The target is the response regulator receiver protein from Noviherbaspirillum denitrificans: MARILIVEDNPANMKLAALVLSSAGHAVIQASTAREGIALALSERPELVLMDMQLPDMDGMEATRILKAAPETSGIPVIAVTASAMKGDKERVLEVCDHYIEKPISYKSLIAEIANITR

The starting binder is a nanobody, numbered sequentially along its chain: QVQLVETGGGLVQAGGSLRLSCAASGRTFGIGRMAWFRQAPGTEREFVALIFRSGEAYYADSVKGRFVISRDNDKNMAYLQMNSLKSEDTAIYYCGAVRLGGTVGLEYGGGFDYWGQGTQVTVSS

The predicted pose of the binder on its target:
């Protein structure tokens, strides 16, 4: 069991992700914007952040950098979720994230990945 | 406190293969990404390959298609299978690791929390 912050702006994607992870025994914290996600990471201190790279208010990679710059959140592992393997963001992910998932998400694989990170 | 120890280096003819191992001991449960870097005499330490705890791997262009990084989290091991070796692969190979949540710089290996002492790979023509 881990306390997981999901940052996802699509309500259907959030509902499915939250249901799947809570059914797997995790405590889920939900954020629908990058700014909300940053605030909740600070106040709730999750053990893991699942960060959608495409968010309405800012790039999820920028949100990740903000988390890594603050001492309170800099040590929290981040899994990056992206719509495509487009372009050169992979080097940036390698430097600041603990994993990278391309959509569409396989939820069996996600549960296994979270177990690998939180073990 | 984590200690990394590399093994498997040696002398090999061009076109040959070697498999390097990196054994982690100590408080290993918090190790995240692991990586191999190499350094030839008179050069900067250079990125070779990185592997996420999940097993997903990334490679420098110079080794892509010839080298395979892997890991066994239960045994606290990382491996580098080196195939089709060339003389320019001659270097000391270092295993590095960063704790979960850490930030690294791939160009020079900044931010890695732990390093091994290195193992020599020599490729003769």
């Amino acid at each position: 069991m881990a306390r997981i912050l999901i940052v996802e702006d699509n309500p259907a994607n959030m509902k499915l992700a939250a249901l799947v992870l809570s059914s797997a025994g995790h405590a889920v914290i939900q954020a629908s914007t990058a700014r909300e996600g940053i605030a909740l990471a600070l106040s709730e201190r999750p053990e893991l952040v699942l960060m959608d790279m495409q968010l309405p208010d800012m790039d999820g990679m920028e949100a990740t950098r903000i988390l890594k710059a603050a001492p309170e959140t800099s040590g929290i592992p981040v899994i990056a979720v992206t719509a495509s393997a487009m372009k050169g963001d992979k080097e940036r992910v390698l430097e600041v994230c603990d994993h990278y998932i391309e959509k569409p998400i396989s939820y069996k694989s996600l549960i296994a990945e979270i177990a690998n990170i939180t073990r | 406190q984590v200690q990394l120890v590399e093994t498997g280096g040696g002398l090999v003819q061009a076109g040959g293969s070697l498999r390097l191992s990196c054994a982690a001991s100590g408080r290993t449960f918090g190790i995240g990404r692991m990586a191999w870097f190499r350094q030839a005499p008179g050069t900067e330490r250079e990125f070779v390959a990185l592997i996420f705890r999940s097993g997903e791997a990334y490679y420098a262009d110079s080794v892509k298609g010839r080298f395979v990084i892997s890991r066994d989290n239960d045994k606290n091991m990382a491996y580098l299978q080196m195939n089709s070796l060339k003389s320019e692969d001659t270097a000391i190979y270092y295993c590095g690791a960063v704790r979960l949540g850490g930030t690294v710089g791939l160009e020079y290996g900044g931010g890695f929390d732990y390093w091994g002492q290195g193992t020599q790979v020599t490729v003769s023509s």

Every structure and every effect on binding described here is a computational prediction, not a measurement.

Where does the L100K+L106W variant stand relative to the starting design? Far behind in predicted binding. In the binder's CDR3, Leu100 packs against the target's Asp98 and Ile117, while Leu106 lies against Leu94 and Glu95 and hydrogen-bonds to Glu95 through its own backbone. With lysine and tryptophan there, the model finds no convincing pose. Added charge or added bulk could be responsible.

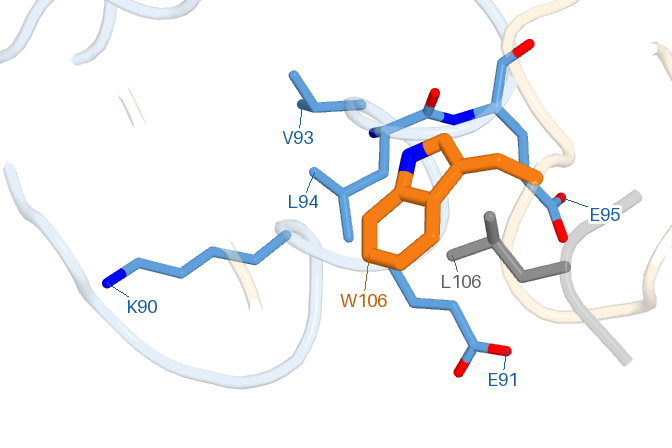
L106W, overlaid on the starting pose near the target's Glu91, Leu94 and Glu95, with the old side chain gray, the new one orange and target residues blue. These views use one predicted model apiece and draw its polar contacts as dashes; the description keeps to bonds found in a majority of the models.

Suppose the starting design acquires L100I+G102N: which way does binding move? Sharply downward, the prediction says. The binder's Gly102 only grazes the target's Glu95 and Val96, and isoleucine keeps position 100 hydrophobic, yet the variant cannot be placed reliably. Either branching at 100 or lost flexibility at 102 might disturb CDR3.

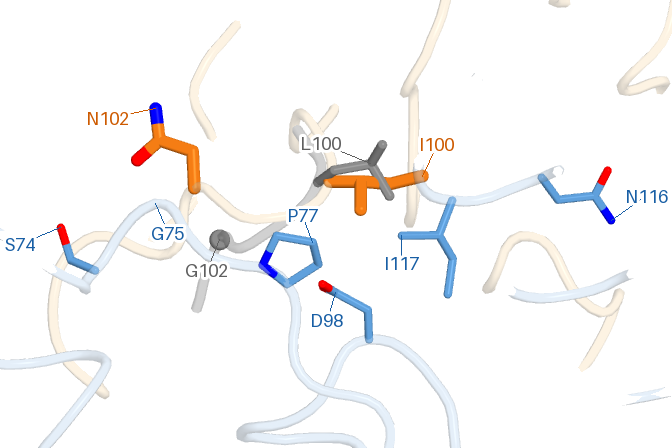
L100I+G102N, with the target's Pro77, Asp98 and Ile117.

Does the binder do better with R53K+G105N? Yes, far better by prediction. In CDR2, Lys53 keeps arginine's hydrogen bond to the backbone of the target's Asn116 and also packs against that residue. The binder's Phe29 gains contact with the target's Asn116, Ile117 and Thr118, while Asn105, like the glycine before it, just brushes Glu95. The shorter lysine may let this edge settle closer, though neither mutation is tested alone. Both carry forward, and this variant becomes the current lead.

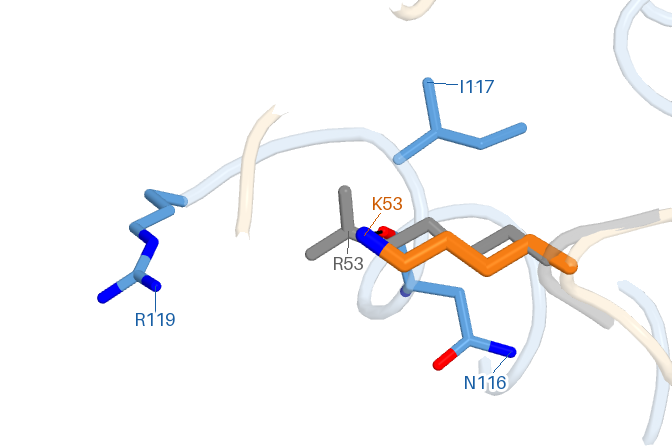
R53K, with the target's Asn116, Ile117 and Arg119.

If we can pay only for variants that improve binding, does F52L+L100I qualify? It does; predicted binding goes up. The binder's Phe52 spans the target's Leu94, Asp98 and His99, whereas Leu52 touches only Leu94. Ile100 keeps the target's Ile117 and trades charged Asp98 for Pro77, a more natural partner for a hydrocarbon side chain.

Elsewhere, the binder's Tyr58 and Leu106 gain the target's Glu91, Leu106 loses Leu94, and Phe29 loses Ile117. Better matching may matter more here than broader contact. Both mutations join the current lead, which also casts suspicion on G102N in the earlier round, although the background has changed.

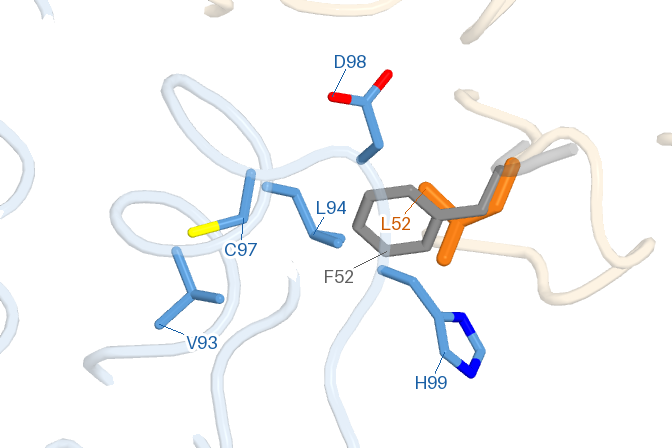
F52L, with the target's Leu94, Asp98 and His99.

What would you expect from applying L52F+Y58K to the current lead? Expect much weaker binding. The restored Phe52 reaches beyond the target's Leu94 to Asp98, His99 and Tyr100. Also in CDR2, Lys58 keeps Leu94 and hydrogen-bonds to the target's Tyr100, but gives up tyrosine's packing on Glu91. The new contacts do not explain the drop; perhaps a flexible, charged chain covers Leu94 less well than a ring.

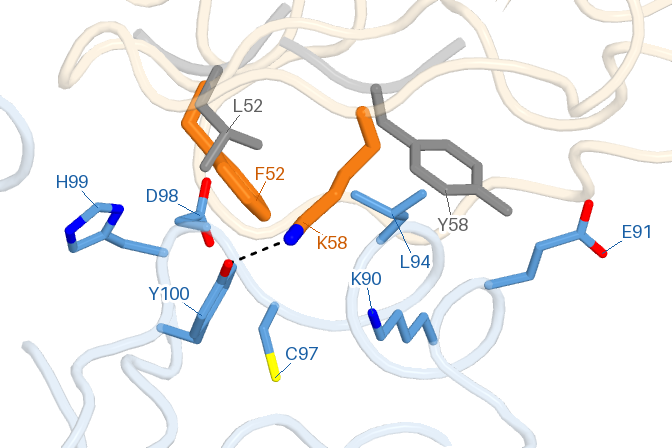
L52F+Y58K, with the target's Glu91, Leu94, His99 and Tyr100.

How does L50Y+Y58G compare with the current lead? It is predicted to trail by a wide margin. The binder's Leu50 rests on the target's Leu94; tyrosine there adds Glu91, and Leu52 picks up His99. Gly58, however, holds no lasting contact. A ring at 50 apparently cannot stand in for the one removed from 58, and may bring its own crowding.

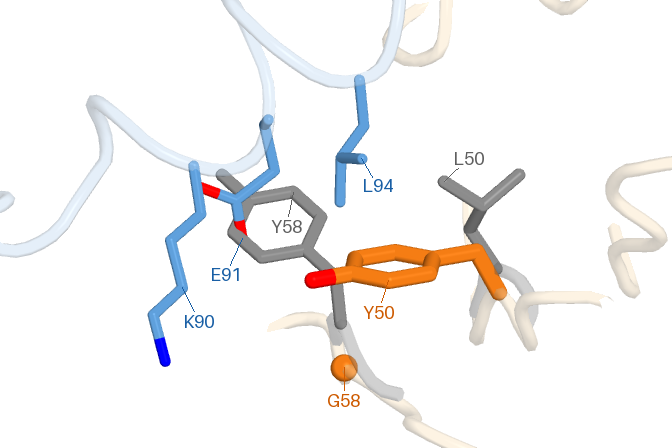
L50Y+Y58G, with the target's Lys90, Glu91 and Leu94.

If the current lead takes on S54A+G101L, where does binding go? Steeply down in the model, which yields no dependable pose. The binder's Ser54 only skims the target's His99, Glu113 and Asn116, but the backbone of Gly101 hydrogen-bonds to Lys68 and Asp98. So close an approach may leave no room for a side chain, making G101L the likelier cause.

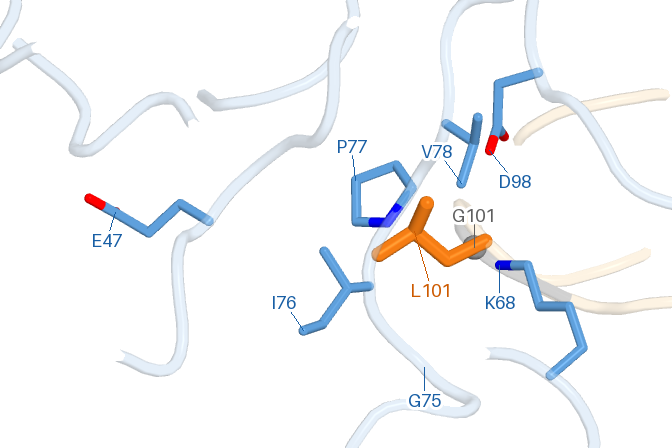
G101L, overlaid on the lead's pose near the target's Lys68, Pro77 and Asp98.

Is binding any better with Y58I+V104T? No, it is predicted to be much worse. The binder's Ile58 keeps the target's Glu91 and Leu94 and adds Lys90. In CDR3, Thr104 preserves the backbone-to-backbone hydrogen bond with the target's Glu95 but loses valine's packing against it. Replacing a methyl with a hydroxyl may spoil that fit, and isoleucine may be a poor substitute for a flat ring.

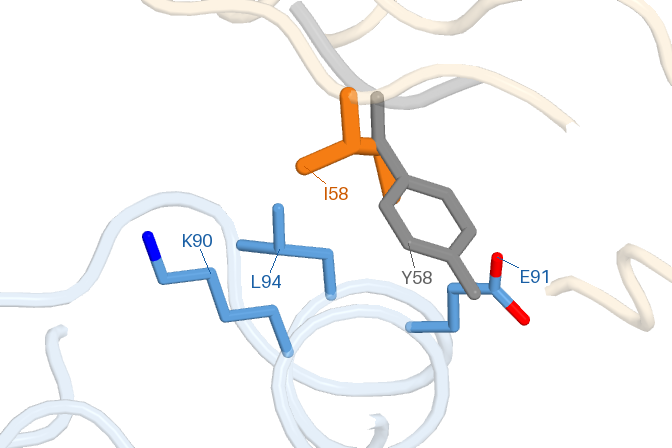
Y58I, with the target's Lys90, Glu91 and Leu94.

Would L52F+G101A earn a place on a budget reserved for improvements? It would not; predicted binding falls steeply, and no credible complex emerges. Phenylalanine at 52 was compatible with a pose in earlier designs, which points to the binder's position 101. Even a methyl group may be too much where the backbone meets the target's Lys68 and Asp98.

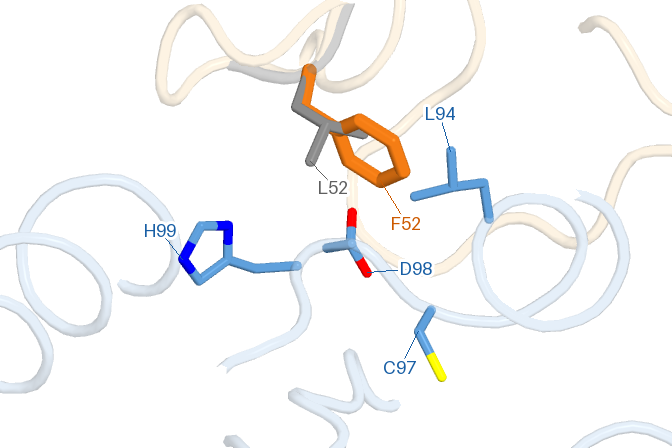
L52F, overlaid on the lead's pose near the target's Leu94, Asp98 and His99.

What should we anticipate from A57Q+G101Y? Far weaker binding is expected, again without a trustworthy pose. The binder's Ala57 in CDR2 hardly meets the target's Lys90, so it has little contact to lose. Tyrosine at 101 puts a large ring where glycine approaches the target's Lys68 and Asp98, and crowding there is the simpler explanation.

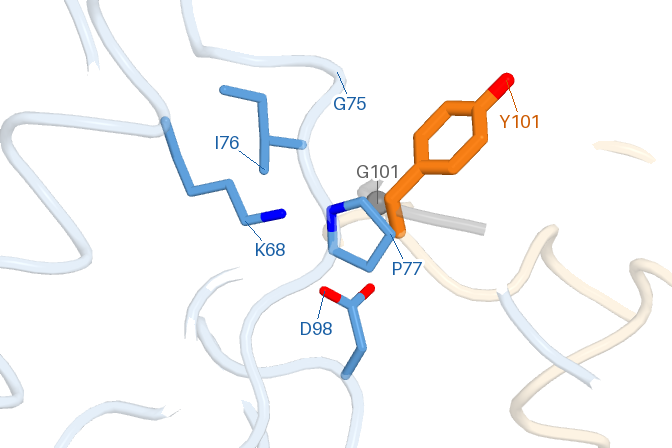
G101Y, with the target's Lys68, Pro77 and Asp98.

Where would you place Y58N+G101P against the current lead? Far behind, by prediction, with no settled pose. Asparagine is shorter and more polar than the binder's Tyr58, which covers the target's Glu91 and Leu94. Proline restricts the backbone at 101 and removes its amide hydrogen, plausibly upsetting the bonds to the target's Lys68 and Asp98. Either mutation could suffice.

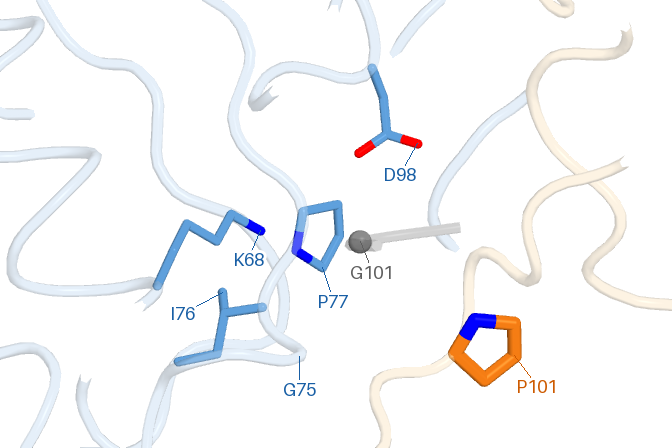
G101P, overlaid on the lead's pose near the target's Lys68, Pro77 and Asp98.

Imagine the current lead with R33I+L50M: in which direction does binding shift? Strongly downward, most likely, and the model cannot position the variant with confidence. Arg33 in the binder's CDR1 hydrogen-bonds to the target's backbone at Leu94, Glu95 and Cys97, where a helix gives way to a loop, and forms a salt bridge with Asp98. An isoleucine side chain can do neither. That probably outweighs swapping Leu50 for another hydrophobic residue beside the target's Leu94.

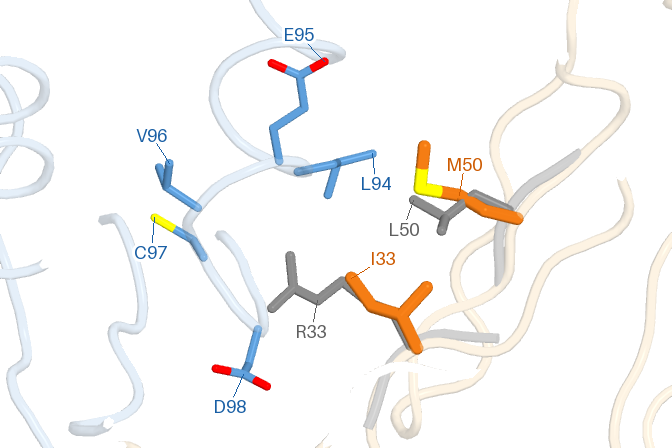
R33I+L50M, overlaid on the lead's pose near the target's Leu94, Glu95, Cys97 and Asp98.

Does S54N+E107I help the binder hold the target? No, predicted binding is worse, though less drastically. Asn54 packs against and hydrogen-bonds to the target's Glu113, which serine only skims, but the binder's neighboring Lys53 stops packing on Asn116. In CDR3, Ile107 loses glutamate's faint contact with the target's Glu91 and Glu95. The new bond may come at the expense of the fit next door.

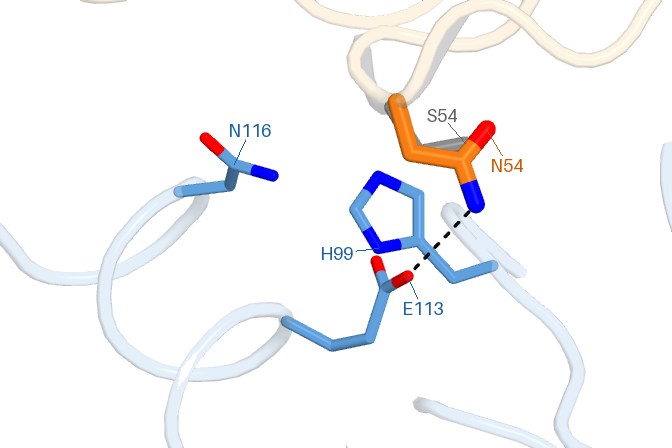
S54N, with the target's His99, Glu113 and Asn116.

With funds only for stronger binders, do we order I100M+G102Q? We do not; computed binding drops a long way. The binder's Met100 keeps the target's Ile117 but exchanges Pro77 for Asp98, returning to the contacts leucine made. Gln102 only brushes the target's Gly75, Glu95 and Val96. Losing Pro77 may matter, and glutamine may restrict the loop while offering little in return.

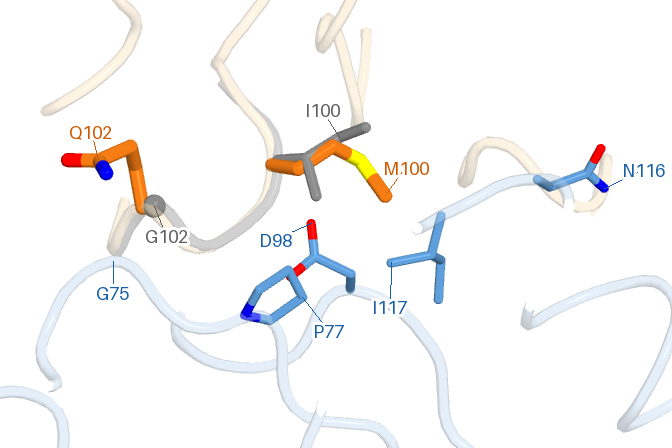
I100M+G102Q, with the target's Gly75, Pro77, Asp98 and Ile117.

What do you expect when T103I+V104T meets the target? Expect a large loss of binding, with no reliable pose. The binder's Thr103 lightly touches the target's Lys68, Glu95 and Val96, while Val104 both packs on Glu95 and bonds to its backbone. Threonine at 104 has now appeared in two much weaker variants, suggesting a preference for valine, though Ile103 may contribute.

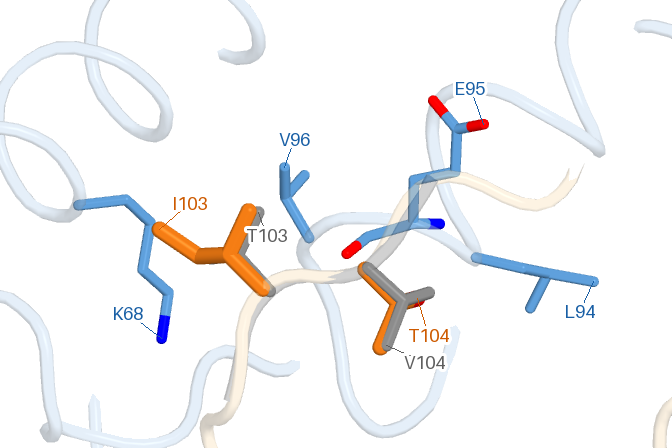
T103I+V104T, overlaid on the lead's pose near the target's Lys68, Glu95 and Val96.

Is L52I+I100H ahead of the current lead, level with it or behind? Behind, in the prediction. The binder's Ile52 keeps the target's Leu94 and adds His99, and Ser54 gains a hydrogen bond to Glu113. His100 retains the target's Ile117 and hydrogen-bonds to Asp98 and the Asn116 backbone, but loses Pro77. Polar groups must shed water to make such bonds, so these may not repay the lost hydrophobic packing.

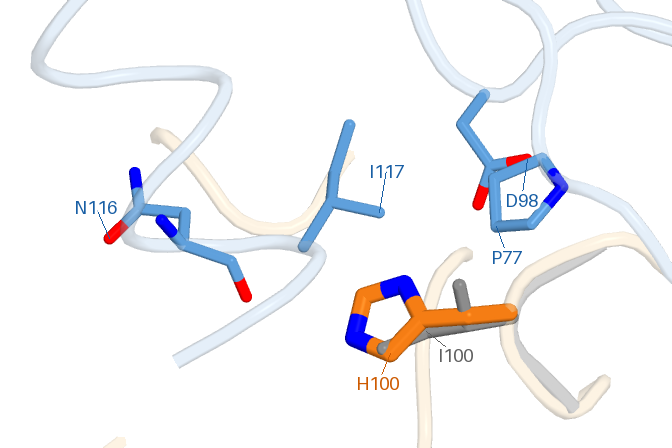
I100H, with the target's Pro77, Asp98, Asn116 and Ile117.

Were the current lead given S54H+G102Y, how would binding respond? It is predicted to fall sharply, and the pose becomes uncertain. Both mutations put rings at binder positions with only glancing contact: 54 near the target's His99, Glu113 and Asn116, and 102 near Glu95 and Val96. Light contact need not mean spare room, although with no pose the cause stays open.

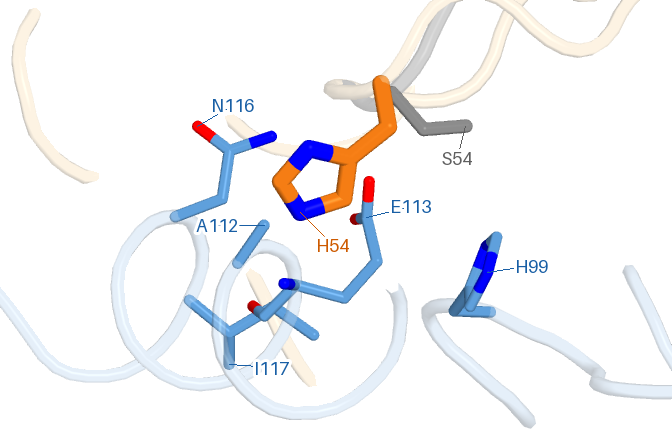
S54H, overlaid on the lead's pose near the target's His99, Glu113 and Asn116.

Does the binder fare better with R33S+G101T? No, far worse by prediction, with no well-defined complex. Serine lacks the charge and reach with which the binder's Arg33 engages the target's Asp98 and nearby backbone. Threonine adds a branched side chain at 101, whose backbone also binds Asp98. Both holds on that target residue are probably disturbed together.

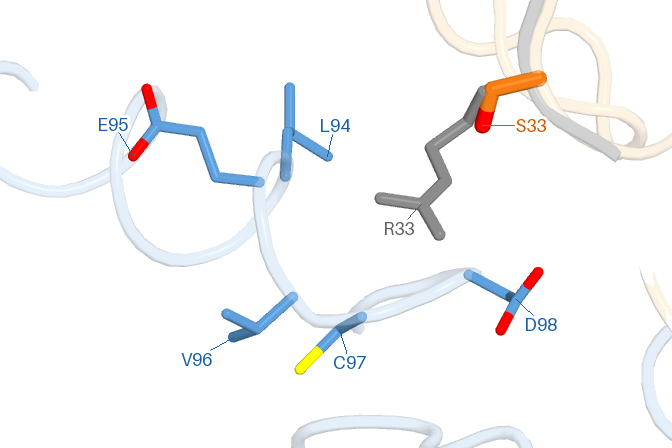
R33S, overlaid on the lead's pose near the target's Leu94, Glu95, Cys97 and Asp98.

The best design overall carries F52L+R53K+L100I+G105N, with a confidently modelled interface and far better predicted binding than the start: QVQLVETGGGLVQAGGSLRLSCAASGRTFGIGRMAWFRQAPGTEREFVALILKSGEAYYADSVKGRFVISRDNDKNMAYLQMNSLKSEDTAIYYCGAVRIGGTVNLEYGGGFDYWGQGTQVTVSS

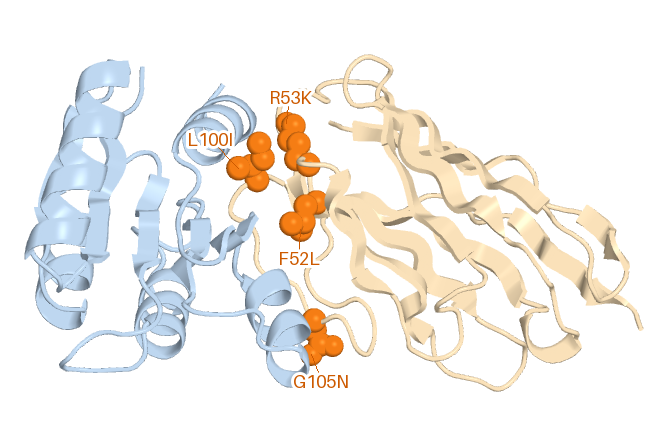
The whole final complex, with the target pale blue, the binder pale orange and the side chains that differ from the start as orange spheres.

What, then, does this target want from a binder? The predictions favor a polar core: arginine at binder position 33 for the target's Asp98 and the backbone of Leu94, Glu95 and Cys97, and glycine at 101 for a close backbone approach to Lys68 and Asp98. Every variant replacing either one lacks a reliable pose.

Around that core, they favor well-fitted packing. The binder's Leu50, Leu52 and Tyr58 cover the target's Leu94, with the tyrosine also reaching Glu91. Val104 and Leu106 lie against the target's Glu95 and bond to it through their backbones. Branched, hydrophobic Ile100 suits the target's Pro77 and Ile117, and Lys53 packs on Asn116. Asn105 arrives with that lysine but has no evident role in the contacts.

The predictions argue against adding a side chain at binder position 101 or 102, removing the ring at 58, enlarging Ser54, or putting polar groups at 100 or 104. Since mutations always come in pairs, each of these preferences is an inference. Extra contacts alone are a poor guide, because several variants gain hydrogen bonds and are still predicted to bind less well.